Target, superoxide dismutase from Thiobacillus: MNALKMAWTAPPTRQTMETGMSAGECGICTSTIEAMRFPYELPPLPYGPDALRPLISGNTIRFHHREHHQRYIDGLNRGIDDTEFGAMPLRAVIRATAGKPETAVIFNNAAQAWNHAFYWDSLTPQGGGLPPPALRKMIDASFGSVDACLRQLAHAAIAQFGTGWVWLARDDKKIRVVRTCGADNPLTRELTPLLAIDLWEHAYYLDYQNRLEDHVSGVIGRLVNWDFAAKNLV

Starting binder, a nanobody: EVQLVESGGGLVQPGGSLRLSCAASDYTFSSLAAGWYRQAPGKGREFVAAIFSGGITFYADSVKGRFTISRDNSKNTVYLQMNSLRAEDTAVYYCAASRFLFFVYDYWGQGTQVTVSS

Here is the predicted structure of the unmutated complex.
Amino acid sequence: MNALKMAWTAPPTRQTMETGMSAGECGICTSTIEAMRFPYELPPLPYGPDALRPLISGNTIRFHHREHHQRYIDGLNRGIDDTEFGAMPLRAVIRATAGKPETAVIFNNAAQAWNHAFYWDSLTPQGGGLPPPALRKMIDASFGSVDACLRQLAHAAIAQFGTGWVWLARDDKKIRVVRTCGADNPLTRELTPLLAIDLWEHAYYLDYQNRLEDHVSGVIGRLVNWDFAAKNLV
Amino acid sequence: EVQLVESGGGLVQPGGSLRLSCAASDYTFSSLAAGWYRQAPGKGREFVAAIFSGGITFYADSVKGRFTISRDNSKNTVYLQMNSLRAEDTAVYYCAASRFLFFVYDYWGQGTQVTVSS
Repeated sequence: MNALKMAWTAPPTRQTMETGMSAGECGICTSTIEAMRFPYELPPLPYGPDALRPLISGNTIRFHHREHHQRYIDGLNRGIDDTEFGAMPLRAVIRATAGKPETAVIFNNAAQAWNHAFYWDSLTPQGGGLPPPALRKMIDASFGSVDACLRQLAHAAIAQFGTGWVWLARDDKKIRVVRTCGADNPLTRELTPLLAIDLWEHAYYLDYQNRLEDHVSGVIGRLVNWDFAAKNLV
Repeated sequence: EVQLVESGGGLVQPGGSLRLSCAASDYTFSSLAAGWYRQAPGKGREFVAAIFSGGITFYADSVKGRFTISRDNSKNTVYLQMNSLRAEDTAVYYCAASRFLFFVYDYWGQGTQVTVSS
């Protein structure tokens, strides 16, 4: 019998990461799914489902979280049950399964489960505005200005054909705008994700139909969680 | 090129109302996000309100509940109804429009003065 399997060593973070946290101060939300192992549970939203109105409706958040994100969690659990992946951190599952046809279903569910958890933390009810000084310095160095960064991010998002995501990501000492198709994310390219914007139609169609530009503009202008992005620099 | 022309500014007593209009010269205006910004003497330009092409609206906290933005796409016009005006609302009000982001505007009007004085 392996003493390291004893339940009394269960992670304490579950007890400290739950109720009473204010919106935008749920910095522990990035660690919720990161600390999970099989079987995964749907991470709670960092804010109430109506908190992002009027930019993202409560109905969109409820369906996106309870249905779409939950479905990826369920698919991930089915795919890694009774496999070596069940004991691995989710980022390691993503990297180990990326680019391999025989594990594509595991990859898609693992990456989307991770992507959506990251997306919820990339948003905050009273977001937008200017990045914190350390992040702003890197943005200025990489893009010339915050405005240039935001314009490049928006143009990349709108230029995405098909399903996917747009990201701010760190590449060594620089910050880049990165687009990924489908379930893919910057972890498969050895990049450090800073922020994510969901471009799948389930993210915006109930509110914006084919007007992706309105979704992207609202997110960038009012919802991006720069404090979360800055925490991801390290 | 989209030209934006503001009107409706003026002098008003505290607690009064004004309605600003922003007329656009180009039929593509209906596909743009539009907004109002203001600049008080000695201060930077600040966001007031915005309206997306689909009609969703946003307001700065300082004007929420007092100001209403609306648009009439058949007239290529955006309006700002300003009620319960205060001295701190005194500024030049600018109309702006953008295809992608309300913080990265492609087109600006010349501005209209609003003065709230007792």

The site was largely helical, spanning target residues D147 to I158 and D207 to R222, together with loop residues P54 and L55. The binder engaged it mainly through CDR2 and CDR3. Numbering is sequential along each chain. Every structure and binding outcome here was computed, and none was measured.

## Trial 1: S53->D

In the starting design, the first parent, CDR2 residue S53 hydrogen-bonded to target D214. The complex bearing S53->D was predicted to be far looser than the parent's. No reliable pose emerged, plausibly because a carboxylate facing D214 would be repelled.

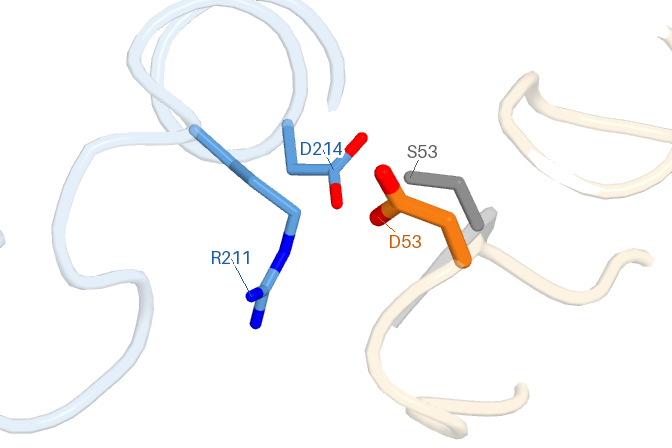
S53->D laid onto the parent's pose near target R211 and D214, with the old side chain gray, the new one orange and target residues blue. Throughout, dashed lines are the polar contacts of just the one model drawn; the text counts only contacts that most of the models share.

## Trial 2: L101->K

CDR3 residue L101 only grazed target S217. With L101->K, predicted affinity worsened sharply. The variant could not be placed with confidence. So light a contact hardly explained the loss, although partly burying a charge may have been costly.

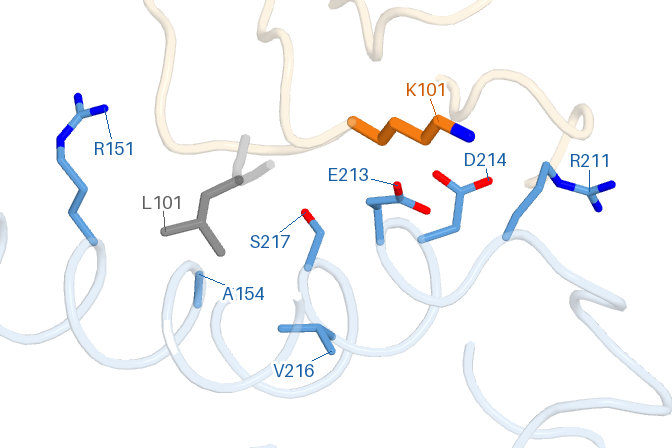
L101->K laid onto the parent's pose near target R151, A154 and S217.

## Trial 3: F100->I/F102->D

In CDR3, F100 rested against target H155 and I158, and F102 against R222. Of parent and variant, the better predicted binder was the parent, by far. The variant had no dependable pose. Losing aromatic surface may have mattered, but neither edit was isolated.

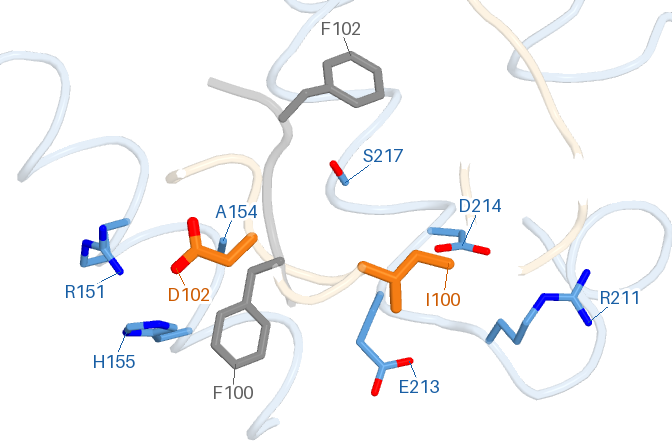
F100->I/F102->D laid onto the parent's pose near target A154, H155, D214 and S217.

## Trial 4: G54->R/F103->E

G54 in CDR2 brushed target R211 and D214, while F103 in CDR3 lay against G221 and R222. The modelled complex bearing G54->R/F103->E was much looser than the parent's. New contacts could not be assigned. Crowding at binder position 54 or charge replacing a nonpolar ring at 103 could each have been responsible.

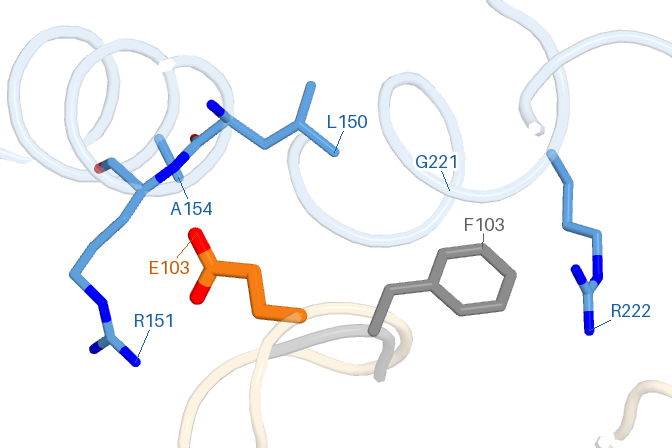
F103->E laid onto the parent's pose near target L150, G221 and R222.

## Trial 5: F58->Y

CDR2 residue F58 covered target P54 and L55. Predicted affinity improved with F58->Y, and this variant became the parent.

Tyrosine kept both contacts and reached target R222, suggesting that its hydroxyl suited the polar edge of a hydrophobic patch. Other shifts may have contributed: binder I56 gained target D207, F100 gained E213 and left H155, F52 left Y208, and framework F47 left R222.

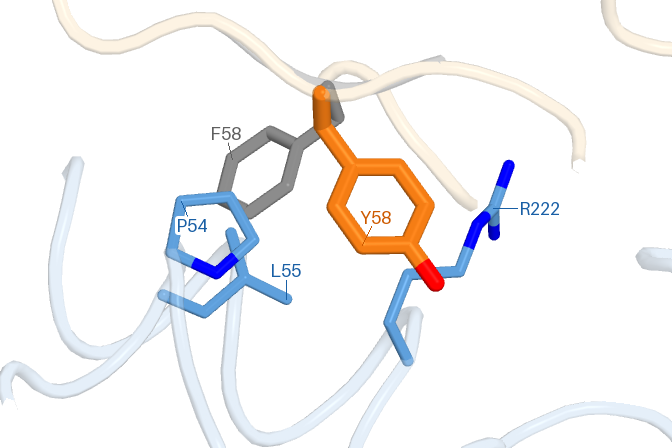
F58->Y near target P54, L55 and R222, with the old binder laid onto the new pose.

## Trial 6: D106->S

CDR3 residue D106 had initially formed a salt bridge with target R151, but made no persistent contact in the current parent. Neither the parent nor the D106->S variant was clearly the better predicted binder, so the parent stayed. Serine made no lasting contact either, suggesting a peripheral position.

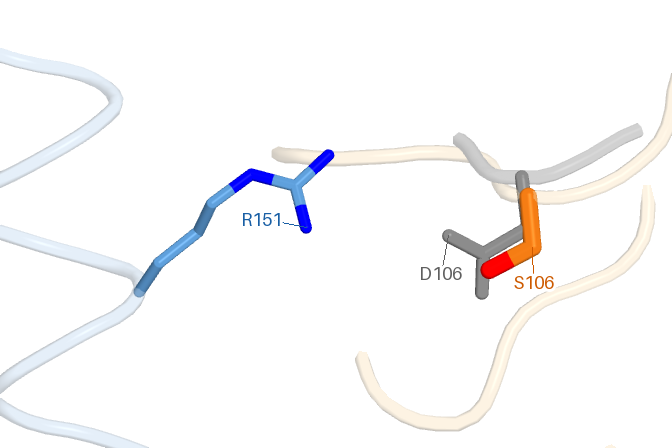
D106->S beside target R151.

## Trial 7: V104->L

V104 in CDR3 leaned on target R151. The complex bearing V104->L was expected to be about as tight as the parent's, and the edit was set aside. Leucine met the same arginine, its extra carbon apparently adding little.

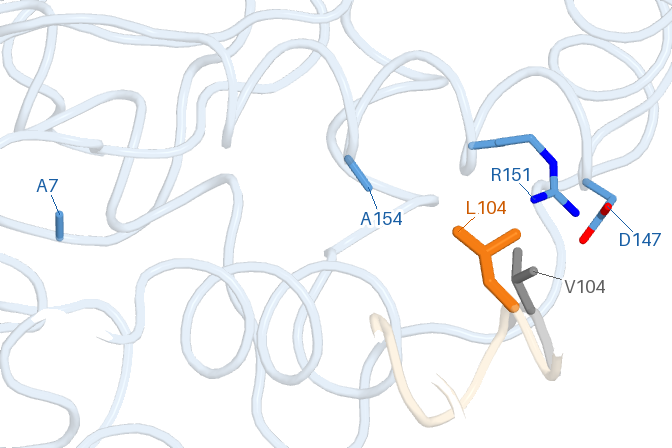
V104->L near target D147, R151 and A154.

## Trial 8: T57->I/F100->T

T57 in CDR2 skimmed target P54, and F100 contacted A154, I158 and E213. Computed affinity fell steeply with T57->I/F100->T. No convincing pose was found. A small, polar threonine may have covered A154 and I158 poorly, although T57->I could not be excluded as the cause.

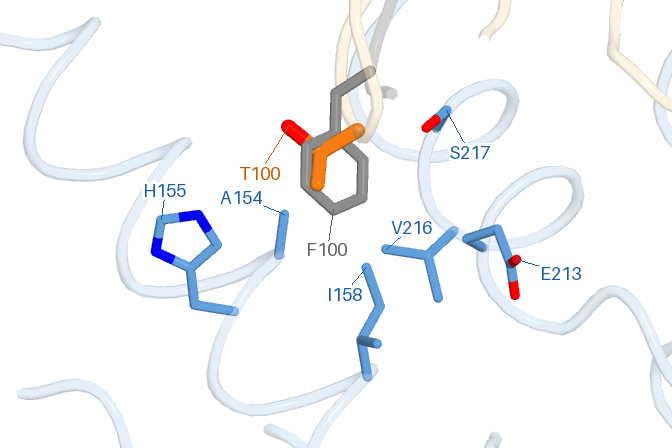
F100->T near target A154, I158 and E213.

## Trial 9: G54->I

Binder G54 made only glancing contact with target R211 and D214. Between the parent and the G54->I variant, the prediction favored the parent.

Isoleucine settled against target Y208 and R211, and binder S53 gained a hydrogen bond to R211, while I56 lost target D207. The added contacts did not explain the decline; a branched residue may have strained a loop suited to glycine.

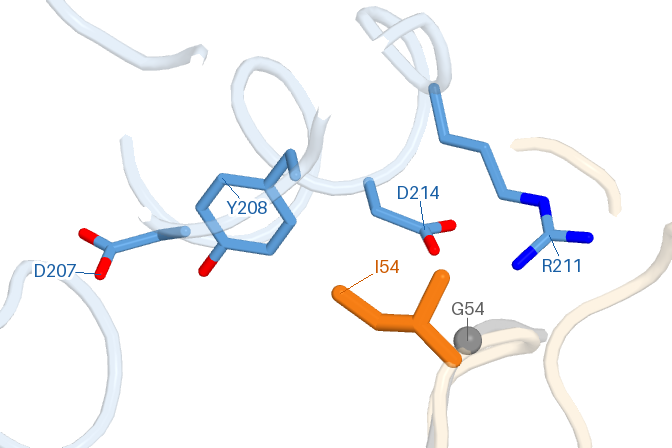
G54->I near target D207, Y208, R211 and D214.

## Trial 10: F100->L

Binder F100 sat against target A154, I158 and E213. The complex bearing F100->L was predicted to be tighter than the parent's, and the edit was carried forward.

Leucine kept the nonpolar A154 and I158 and released E213. Binder F52 regained target Y208 and F103 gained S217, while S53 lost its hydrogen bond to D214. A smaller hydrophobic side chain may have let CDR3 seat better against the helices.

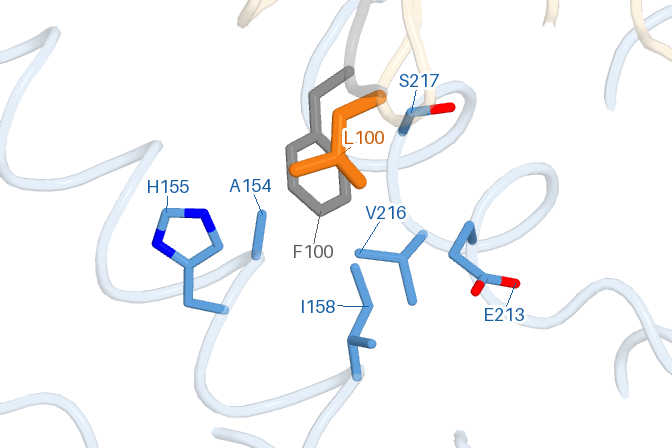
F100->L near target A154, I158 and E213.

## Trial 11: F52->Y

CDR2 residue F52 nestled among target L55, Y208 and D214. With F52->Y, expected affinity worsened greatly. The variant lacked a trustworthy pose. Since only a hydroxyl was added, the ring tip probably had no room or no hydrogen-bond partner for it.

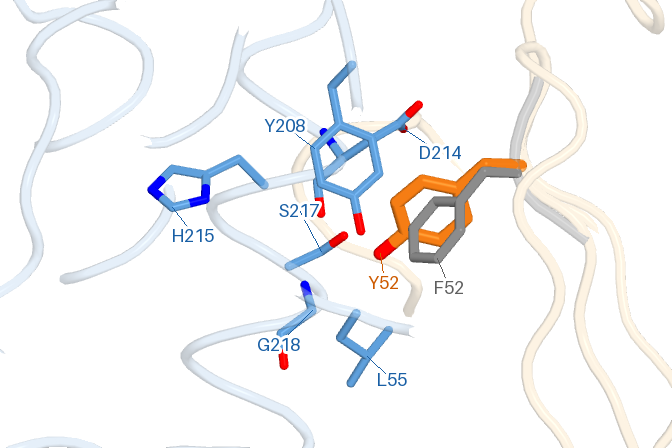
F52->Y laid onto the parent's pose near target L55, Y208, D214 and G218.

## Trial 12: Y58->L/V104->L

Binder Y58 touched target P54, L55 and R222, and V104 touched R151. Of parent and variant, the better predicted binder was the variant, which became the parent.

L58 kept target P54 and L55 without R222, and L104 added D147. Binder S53 and the G54 backbone hydrogen-bonded to target D214. F52 traded target Y208 for G218, I56 left D207, and F103 left S217. V104->L alone had been neutral, hinting that L58 helped reseat CDR2, but that was on an earlier parent, so the credit remained unresolved.

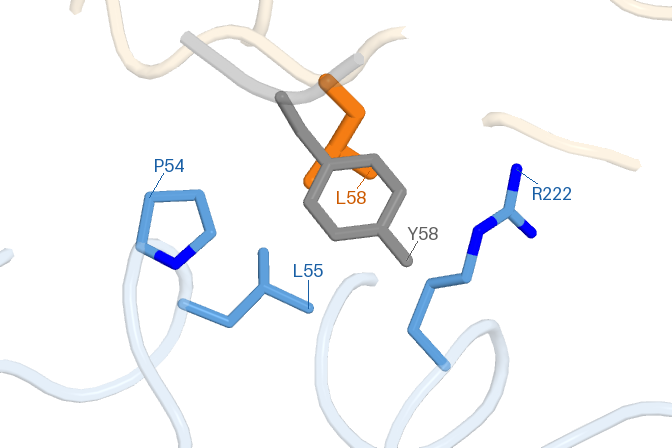
Y58->L near target P54, L55 and R222.

## Trial 13: F103->I

Binder F103 now lay on target L150, I220 and G221. The complex bearing F103->I was predicted to differ little in strength from that of the parent, which was retained.

Isoleucine touched target L150, R151, A154, S217 and I220, and binder L100 gained E213. However, L101 lost target L150, F52 lost G218, and G54 lost its bond to D214. Gains and losses apparently balanced.

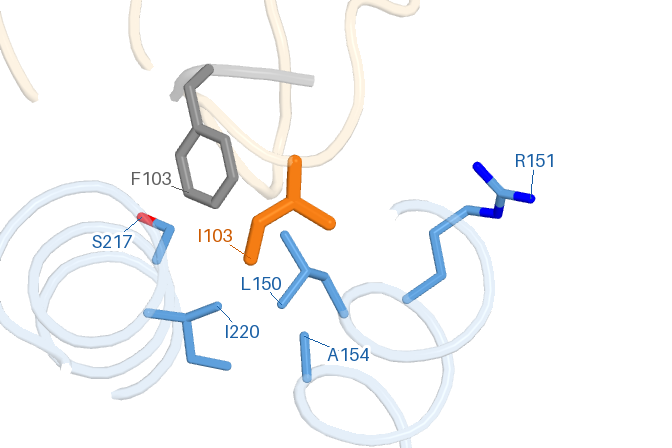
F103->I near target L150, A154 and I220, with the old binder laid onto the new pose.

## Trial 14: F52->R

Binder F52 contacted target L55, D214 and G218. Predicted affinity dropped far below the parent's with F52->R. No credible pose remained. Although arginine might have paired with D214, this result and F52->Y together suggested a snug site favoring a nonpolar ring.

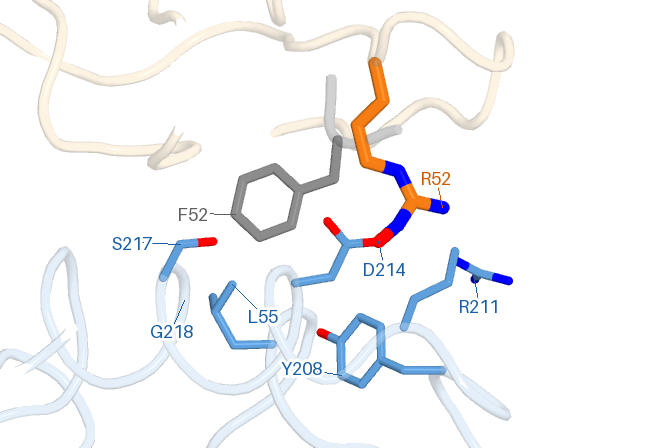
F52->R near target L55, D214 and G218.

## The resulting design

The best design carried F58->L/F100->L/V104->L and was predicted to bind far better than the start, with moderate confidence in its modelled interface.

Final sequence: EVQLVESGGGLVQPGGSLRLSCAASDYTFSSLAAGWYRQAPGKGREFVAAIFSGGITLYADSVKGRFTISRDNSKNTVYLQMNSLRAEDTAVYYCAASRLLFFLYDYWGQGTQVTVSS

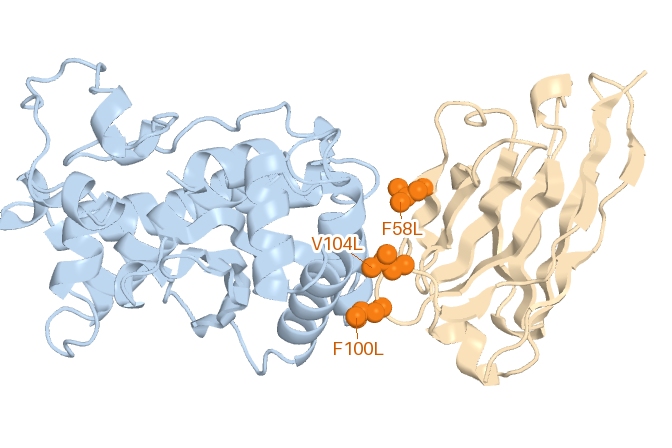
The whole final complex, with the target pale blue, the binder pale orange and side chains that differ from the start as orange spheres.

In CDR2, the predictions favored phenylalanine at 52 against target L55, D214 and G218, small S53 and G54 hydrogen-bonding to D214, and a hydrophobic residue at 58 over P54 and L55, where a ring was not required. Binder I56, never edited, covered target Y208.

In CDR3, they favored a hydrophobic run across the helices. L100 finished on target A154 and H155, L101 among L150, R151, A154, S217 and I220, and F102 on S217, G221 and R222, with the L100 and F102 backbones hydrogen-bonding to S217. Binder position 103 accepted phenylalanine or isoleucine, 104 accepted valine or leucine, and 106 needed no acid.

The predictions disfavored a hydroxyl or charge at binder position 52, an acid at 53, bulk at 54 and lysine at 101. Less certainly, because those edits were paired, they also disfavored isoleucine or threonine at 100 and acids at 102 or 103. Despite the site's many charged residues, they favored well-fitted nonpolar side chains and neutral hydrogen-bond donors over added charge.